Nanobody mutations against a nuclease A inhibitor-like protein

The target is a nuclease A inhibitor-like protein from Hymenobacteraceae, possibly a single domain of it.

Target sequence: MENTNASAFTNDLLQGLKQHSEGLYYLSETDAPFEVVHFPASQGQEPTNEELTDWAGKEAGEKVETVELRYFFRNMSKETAEMSEEEKAYAVRFQELQLFIEQHLQEAKVYRVGQRRITALVLGKPQTGGFAGLKTNLVET

Starting nanobody, numbered sequentially rather than by an antibody scheme: QVQLQESGGGLVQAGGSLRLSCAASGNTFGIYVIGWYRQAPGKEREFVAAISYGGKTHYADSVKGRFTISRDNAKNTVYLQMNSLKPEDTAVYYCASIPLRYWGQGTQVTVSS

Co-folded model of the target and the binder:
Amino acid sequence: MENTNASAFTNDLLQGLKQHSEGLYYLSETDAPFEVVHFPASQGQEPTNEELTDWAGKEAGEKVETVELRYFFRNMSKETAEMSEEEKAYAVRFQELQLFIEQHLQEAKVYRVGQRRITALVLGKPQTGGFAGLKTNLVET
Amino acid sequence: QVQLQESGGGLVQAGGSLRLSCAASGNTFGIYVIGWYRQAPGKEREFVAAISYGGKTHYADSVKGRFTISRDNAKNTVYLQMNSLKPEDTAVYYCASIPLRYWGQGTQVTVSS
Repeated sequence: MENTNASAFTNDLLQGLKQHSEGLYYLSETDAPFEVVHFPASQGQEPTNEELTDWAGKEAGEKVETVELRYFFRNMSKETAEMSEEEKAYAVRFQELQLFIEQHLQEAKVYRVGQRRITALVLGKPQTGGFAGLKTNLVET
Repeated sequence: QVQLQESGGGLVQAGGSLRLSCAASGNTFGIYVIGWYRQAPGKEREFVAAISYGGKTHYADSVKGRFTISRDNAKNTVYLQMNSLKPEDTAVYYCASIPLRYWGQGTQVTVSS
């Protein structure tokens, strides 16, 4: 009998990331969905800039900026008095996505790769090793 | 991949109560935010209530204090308890994911005066 517990934990994690991000868009000058990503072969404590630029589909030497998870999601997760109750319920989806990431990925943070046309990699460490998370694209001026 | 099925609708006198159920099959919907929407003939579909995975609730102003949304994760079911019903609550009630990706087929609620 083969033990597949590590594969089952990974599949559950990736499915959870997909379910929690399903239908959500990162809002910028362009709205973009999230893609689940998994980099099991990377073994460092932190991703290198070379890894990040490669995973983002960007050229070597592109700018890499690290931001906190709470900062990255700040505009989509907030609830204000002016929002309808339905809009607030949608914002809760982002709050619970962020919570899922924090609970299941160690040291999660956001790597913004590029300028103006940015690929954002939300990455942390699953218990099975490597890095996992979400990828999206955004445009800022 | 998630199928939603509403039940519990029917005909009820004004001032009465009904309890609607939304059951999920396939994957559990305990992770999703689940909402109830309603549509009366000739009117736009409107938001009624929502409950998040963590149990946070939201209600349209028109139903606050009369309707209560809850969930039973063990049964993959979300409930809408509707009290003090009025004829203007007459509609087809749908449960759906938020954002709107998965919908049920709806259950009719008719409130007579």

All structures and changes in binding described here are computed predictions, not measurements.

Trial 1. In the binder's CDR1, Ile31 rests against the target's Gln19 and His20, and Val33 against its Arg93. What does I31L/V33T do to predicted binding?

Result: The pair is favored by the calculation and becomes the parent sequence. Thr33 keeps the contact with Arg93, while Leu31 makes no lasting contact with the target. Threonine is about the size of valine but more polar, which may suit a charged neighbor, although the contacts do not really explain the gain.

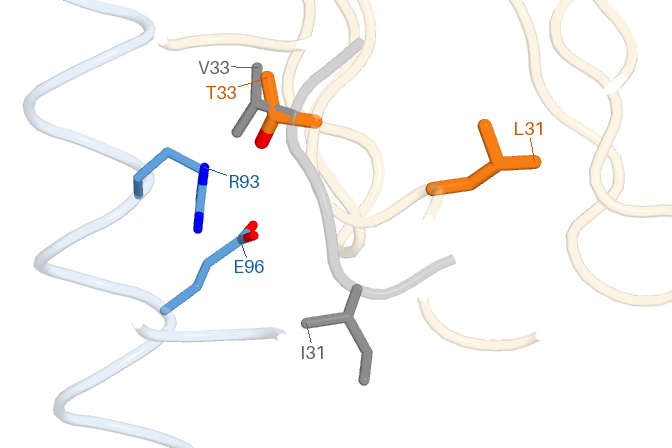
I31L/V33T near target Arg93 and Glu96, with the old binder laid onto the new pose, old side chains in gray, new ones in orange and target residues in blue. Only one of the repeated predictions is pictured each time, with dashes for its possible hydrogen bonds; the text follows the consensus of the predictions, so the two can differ.

Trial 2. The binder's CDR2 hydrogen-bonds to target Glu96 through Ser52 and the backbone of Tyr53. In CDR3, Arg101 forms a salt bridge and Tyr102 a hydrogen bond with target Glu22. How does S52I/Y53T/R101L/Y102W fare?

Result: It is strongly disfavored by the calculation, and the binder cannot be placed with confidence. Removing hydroxyls and a positive charge that face two glutamates is a plausible cause, but the four mutations cannot be judged separately.

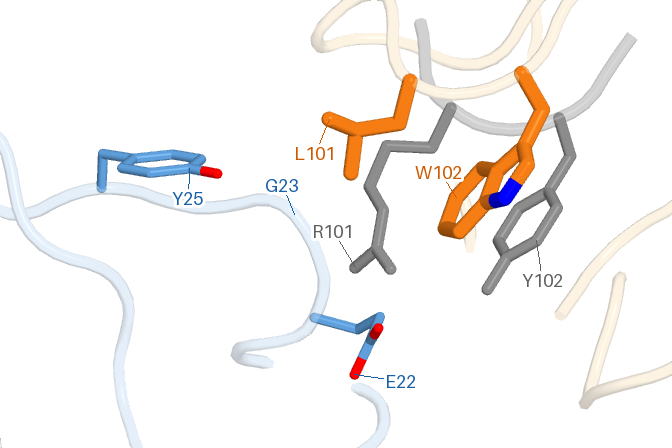
R101L/Y102W with target Glu22, Gly23 and Tyr25.

Trial 3. Binder Gly30 grazes target Gln19, Thr33 lies against Arg93, Gly55 has no regular partner, and His58 in CDR2 sits on a target helix at Glu85, Lys88 and Ala89. What follows from G30I/T33I/G55D/H58I?

Result: These mutations are predicted to diminish binding greatly, and no reliable complex emerges. Replacing two flexible glycines may strain the loops, and branched isoleucine may fit the helix less well than a flat ring.

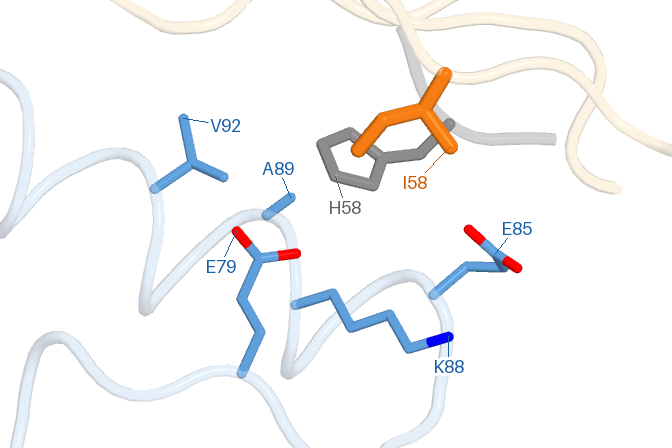
H58I with target Glu85, Lys88, Ala89 and Val92.

Trial 4. Phe29 in CDR1 lies against target Gln15 and Gln19, with a backbone hydrogen bond to the latter. In CDR2, Ser52 and the Gly54 backbone bond to Glu96, and Tyr59 brushes Glu85. How does the calculation treat F29I/S52N/G54F/Y59R?

Result: The variant is heavily disfavored, and its position on the target is uncertain. Altering two neighbors of Glu96 together may disturb the hydrogen bonds there, though the other mutations could matter as much.

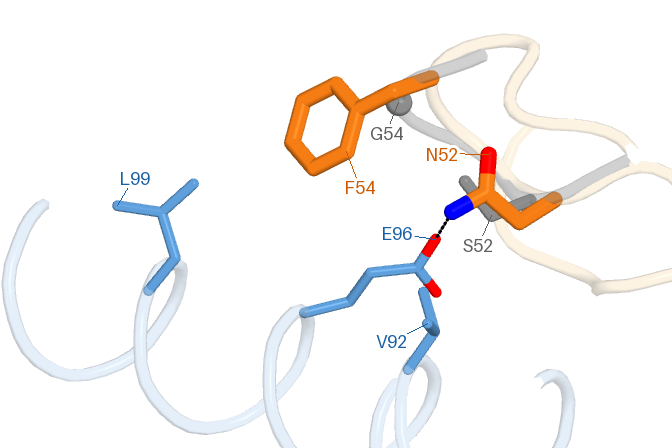
S52N/G54F with target Val92, Glu96 and Leu99.

Trial 5. In the parent sequence, CDR1 residues Asn27 and Tyr32 hydrogen-bond to target Gln19, and Tyr32 also meets His20. In CDR3, Leu100 skims Glu86 and Tyr102 bonds to Glu22. What is the effect of N27G/Y32K/L100E/Y102F?

Result: Predicted binding is essentially unchanged, and the parent sequence stays. Gly27 and Phe102 lose touch with the target, Lys32 only just reaches Glu22, and Glu100 puts a like charge near that glutamate. Binder Arg101 moves its salt bridge from Glu22 to Glu86, which may offset some of these apparent losses.

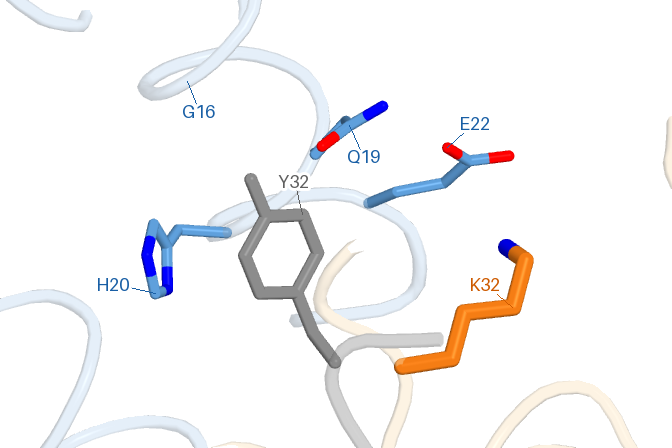
Y32K with target Gln19, His20 and Glu22.

Trial 6. Binder Tyr32 covers target Gln19 and His20, and Ser52 offers its hydroxyl to Glu96. Where does Y32D/S52G leave predicted binding?

Result: The calculation strongly disfavors it. Asp32 gains a salt bridge with target Arg93, but Gly52 hardly reaches Glu96, and binder Arg101 and Tyr102 lose their polar links to Glu22. The new ion pair apparently cannot make up for what is lost at the two glutamates.

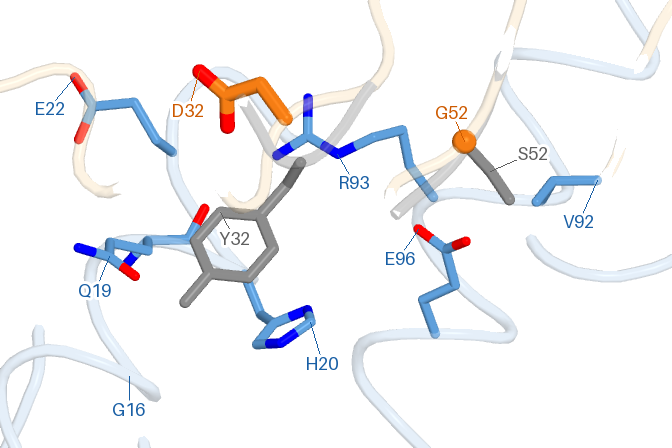
Y32D/S52G with target Gln19, His20, Glu22, Arg93 and Glu96.

Trial 7. Binder Phe29 contacts target Gln15 and Gln19, and Gly30 lightly touches Gln19. The Tyr53 backbone bonds to Glu96, while Lys56 in CDR2 leans on Val92. What happens with F29W/G30N/Y53R/K56S?

Result: A large drop in binding is predicted, with no dependable model of the complex. Serine lacks lysine's reach and charge, and tryptophan may crowd the CDR1 site, but neither idea can be checked without a trustworthy structure.

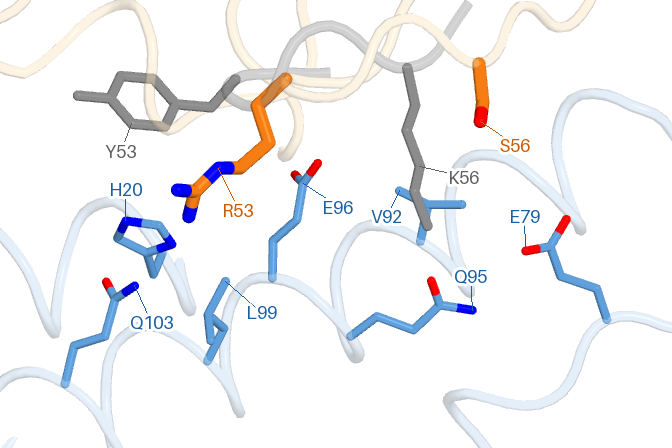
K56S/Y53R with target His20, Glu79, Val92 and Glu96.

Trial 8. Binder Thr33 touches target Arg93, and His58 lies over Glu85, Lys88 and Ala89. How does T33V/H58F compare with the parent sequence?

Result: The calculation rates the two about equally, so the pair is not kept. Val33 still meets Arg93. Phe58 retains histidine's partners and extends to Val92, and the binder's Tyr59 backbone gains a hydrogen bond to Glu85. Either both mutations are nearly neutral or their effects cancel.

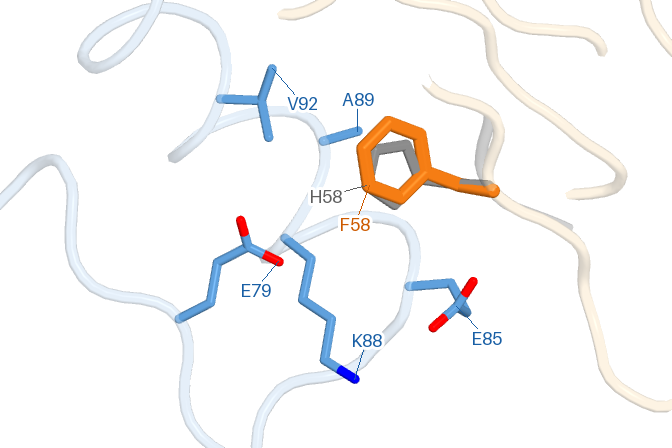
H58F with target Glu85, Lys88, Ala89 and Val92.

Trial 9. Binder Phe29 sits against target Gln15 and Gln19, and the Gly54 backbone bonds to Glu96. In CDR3, Ile98 nestles against Ala89 and Tyr90 with a backbone bond to Arg93, and Leu100 grazes Glu86. What does F29Y/G54Q/I98L/L100Y bring?

Result: This set is predicted to diminish binding. Tyr29 preserves its predecessor's contacts, and Gln54 adds side-chain contact with Glu96. However, Leu98 loses Tyr90, Tyr100 finds no stable partner, and binder Arg101 and Tyr102 loosen their hold on Glu22. Since the lost contacts cluster in CDR3, a poorer fit of that loop is the likelier cause.

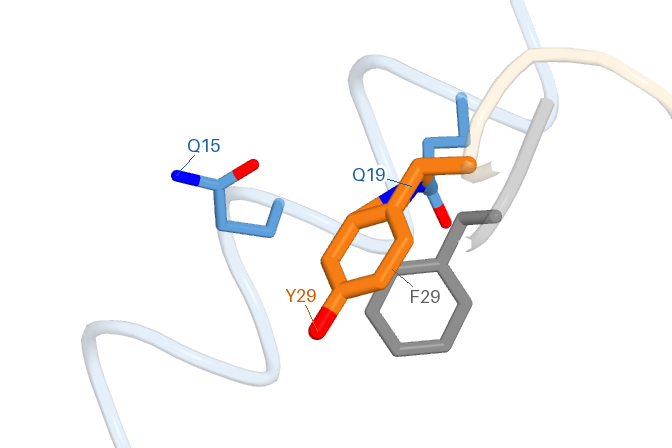
F29Y with target Gln15 and Gln19.

Trial 10. Lys56 in CDR2 rests on target Val92, and Leu100 in CDR3 makes only glancing contact with Glu86. How does K56R/L100R fare?

Result: It is predicted to boost binding, and both mutations enter the parent sequence. Arg56 stays against Val92 and forms a salt bridge with Glu79 in a target loop, while Arg100 pairs with Glu86 on the helix. Long, positive side chains probably suit this acidic surface well enough to outweigh the loss of Arg101's packing and Tyr102's hydrogen bond at Glu22.

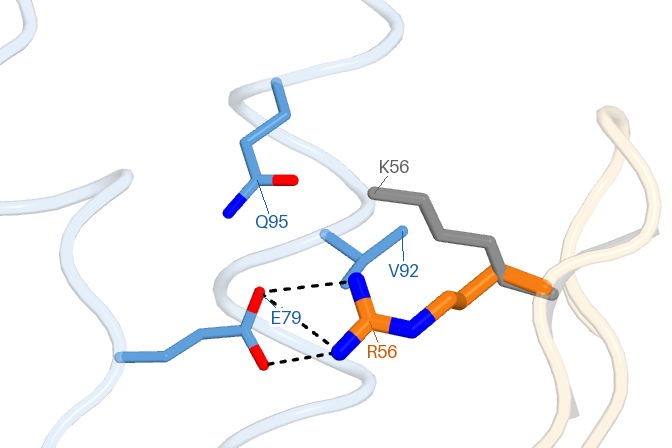
K56R with target Glu79, Val92 and Gln95.

Trial 11. Binder Tyr53 has a backbone hydrogen bond to target Glu96, and Arg100 now pairs with Glu86. What is predicted for Y53R/R100L?

Result: The variant is disfavored by the calculation. Leu100 has no persistent contact, and Arg53 only brushes Glu96, without the backbone bond. Either loss could account for the decline. Placing an arginine near a glutamate does not guarantee a salt bridge.

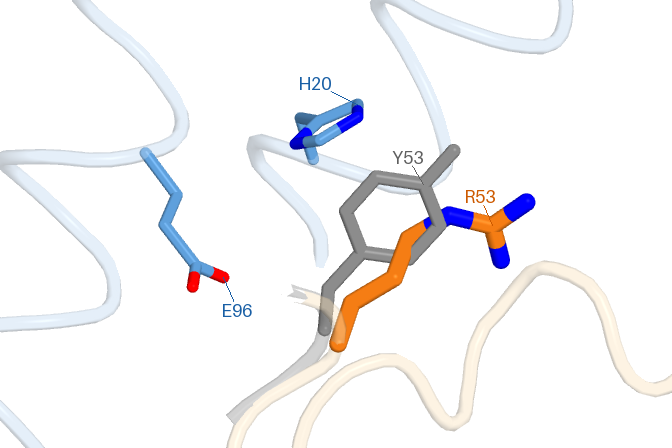
Y53R with target His20 and Glu96.

Trial 12. In the current parent sequence, Phe29 has no consistent target contact and Tyr32 lies against target Glu22. The Gly54 backbone bonds to Glu96, and His58 bonds to Glu85 while touching Lys88 and Ala89. What does F29Y/Y32V/G54L/H58F do?

Result: The calculation favors this combination, which becomes the parent sequence. Tyr29 engages Gln15 and Gln19, with a backbone bond to Gln19, and Val32 fits against Gln19, His20 and Arg93. Leu54 keeps the backbone bond to Glu96 and lays its side chain along that residue. Phe58 spans Glu85, Lys88, Ala89 and Val92.

Elsewhere in the binder, the Tyr59 backbone bonds to Glu85 and Tyr102 regains Glu22, while Arg56 leaves Val92. Broader packing against the helices probably helps, but no single mutation can take the credit: F29Y and H58F both appeared earlier in variants that brought no gain.

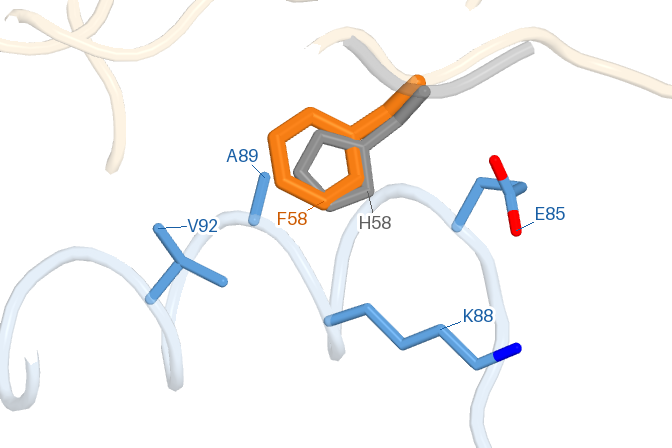
H58F with target Glu85, Lys88, Ala89 and Val92.

Trial 13. Binder Arg56 forms a salt bridge with target Glu79, and Pro99 in CDR3 tucks against Gly23 and Tyr90. What is the outcome of R56S/P99F?

Result: Binding is predicted to diminish sharply. Ser56 no longer reaches the target. Phe99 keeps proline's partners and adds Leu24 and Arg93, and CDR1 picks up contacts with Gln15 and Gly16, but binder Ile98 loses its backbone bond to Arg93. The missing salt bridge and a reshaped CDR3 may outweigh the added contacts.

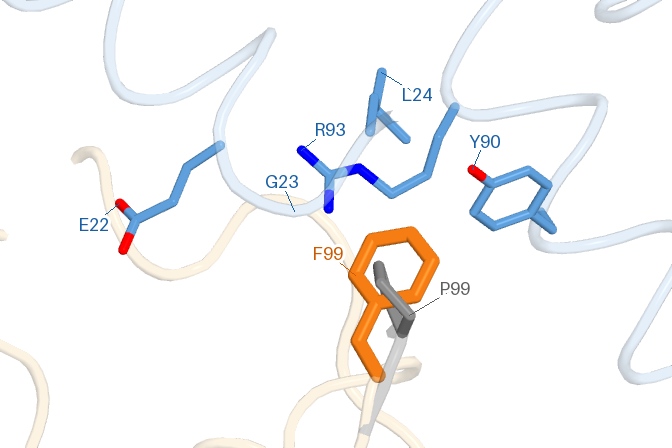
P99F with target Gly23, Leu24, Tyr90 and Arg93.

Trial 14. In CDR2, Tyr53 touches target His20, the Tyr53 and Leu54 backbones bond to Glu96, Arg56 pairs with Glu79, and Phe58 covers the helix from Glu85 to Val92. How does Y53F/L54R/R56V/F58M fare?

Result: It is disfavored by a wide margin, and the calculation yields no convincing placement. Valine cannot form the salt bridge and methionine lacks the flat ring, so the loop may lose several supports at once.

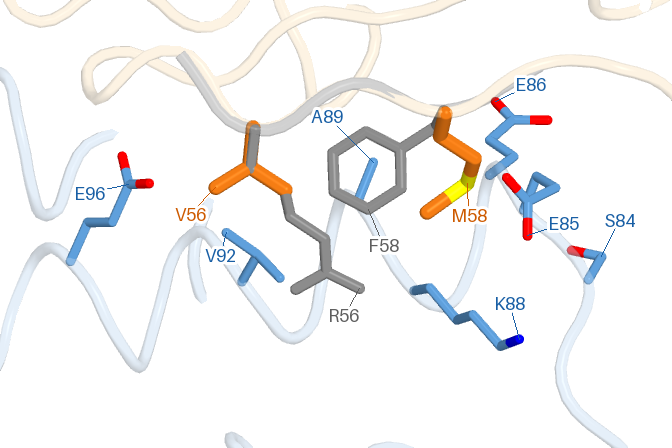
F58M/R56V with target Glu85, Lys88, Ala89 and Val92, the variant laid onto the earlier design's pose.

Trial 15. Binder Phe58 lies across target Glu85, Lys88, Ala89 and Val92, and Tyr102 hydrogen-bonds to Glu22. What does F58Y/Y102N do to predicted binding?

Result: The pair is predicted to diminish binding. Tyr58 keeps the ring's contacts and adds a hydrogen bond to Glu79, while binder Thr33 and Ser52 gain contact with Ala89 and Val92, respectively. However, Asn102 falls out of contact, Tyr29 no longer lies against Gln19, and Arg100 and Arg101 lose their salt bridges. Position 102 lost its contact in trial 5 without a net cost, so the wider CDR3 losses are the more plausible explanation.

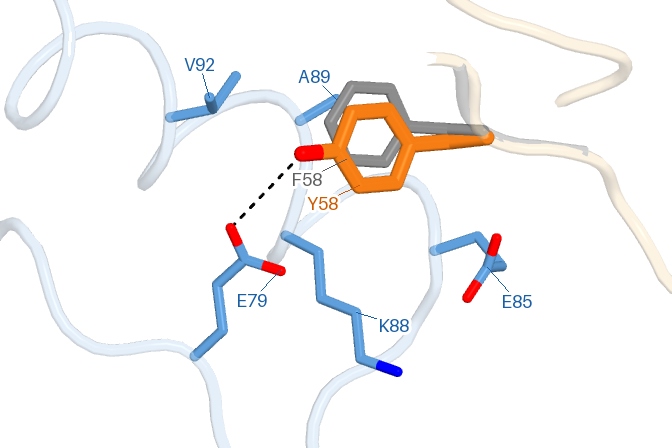
F58Y with target Glu79, Glu85, Lys88, Ala89 and Val92.

The best design overall comes from trial 12 and carries F29Y/I31L/Y32V/V33T/G54L/K56R/H58F/L100R. The calculation strongly favors it over the starting nanobody and models its interface with confidence.

Final sequence: QVQLQESGGGLVQAGGSLRLSCAASGNTYGLVTIGWYRQAPGKEREFVAAISYLGRTFYADSVKGRFTISRDNAKNTVYLQMNSLKPEDTAVYYCASIPRRYWGQGTQVTVSS

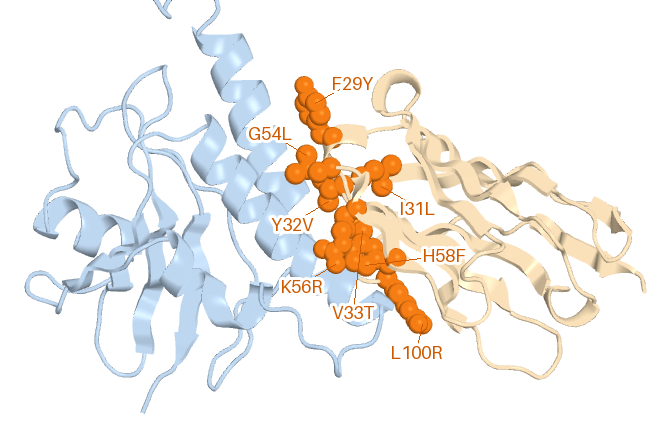
The whole final complex, with the target in pale blue, the binder in pale orange and side chains that differ from the start as orange spheres.

For this target, the predictions favor a binder that meets its glutamates with positive charges and hydrogen bonds. Arginines at binder positions 56, 100 and 101 pair with Glu79, Glu86 and Glu22, and Tyr102 also bonds to Glu22. The small hydroxyl side chain of Ser52 and the backbone at 53 and 54 hold Glu96.

Between these polar sites, the predictions favor close packing: aromatic rings at 29 against Gln15 and Gln19 and at 58 along the Glu85 to Val92 helix, compact Val32 and Thr33 beside Arg93, and Leu54 along Glu96. Ile98 and Pro99 fit against Tyr90. Framework residues Tyr37 and Phe47 also meet the target around Glu85 and Glu86, but were never varied.

The changes to avoid are replacing Ser52 or Tyr53, putting a short, uncharged residue at 56, removing the ring at 58, and altering Ile98 or Pro99. Each occurred only in disfavored variants, though always alongside other mutations. The predictions give little reward for a new contact that comes at the expense of the existing salt bridges and backbone hydrogen bonds.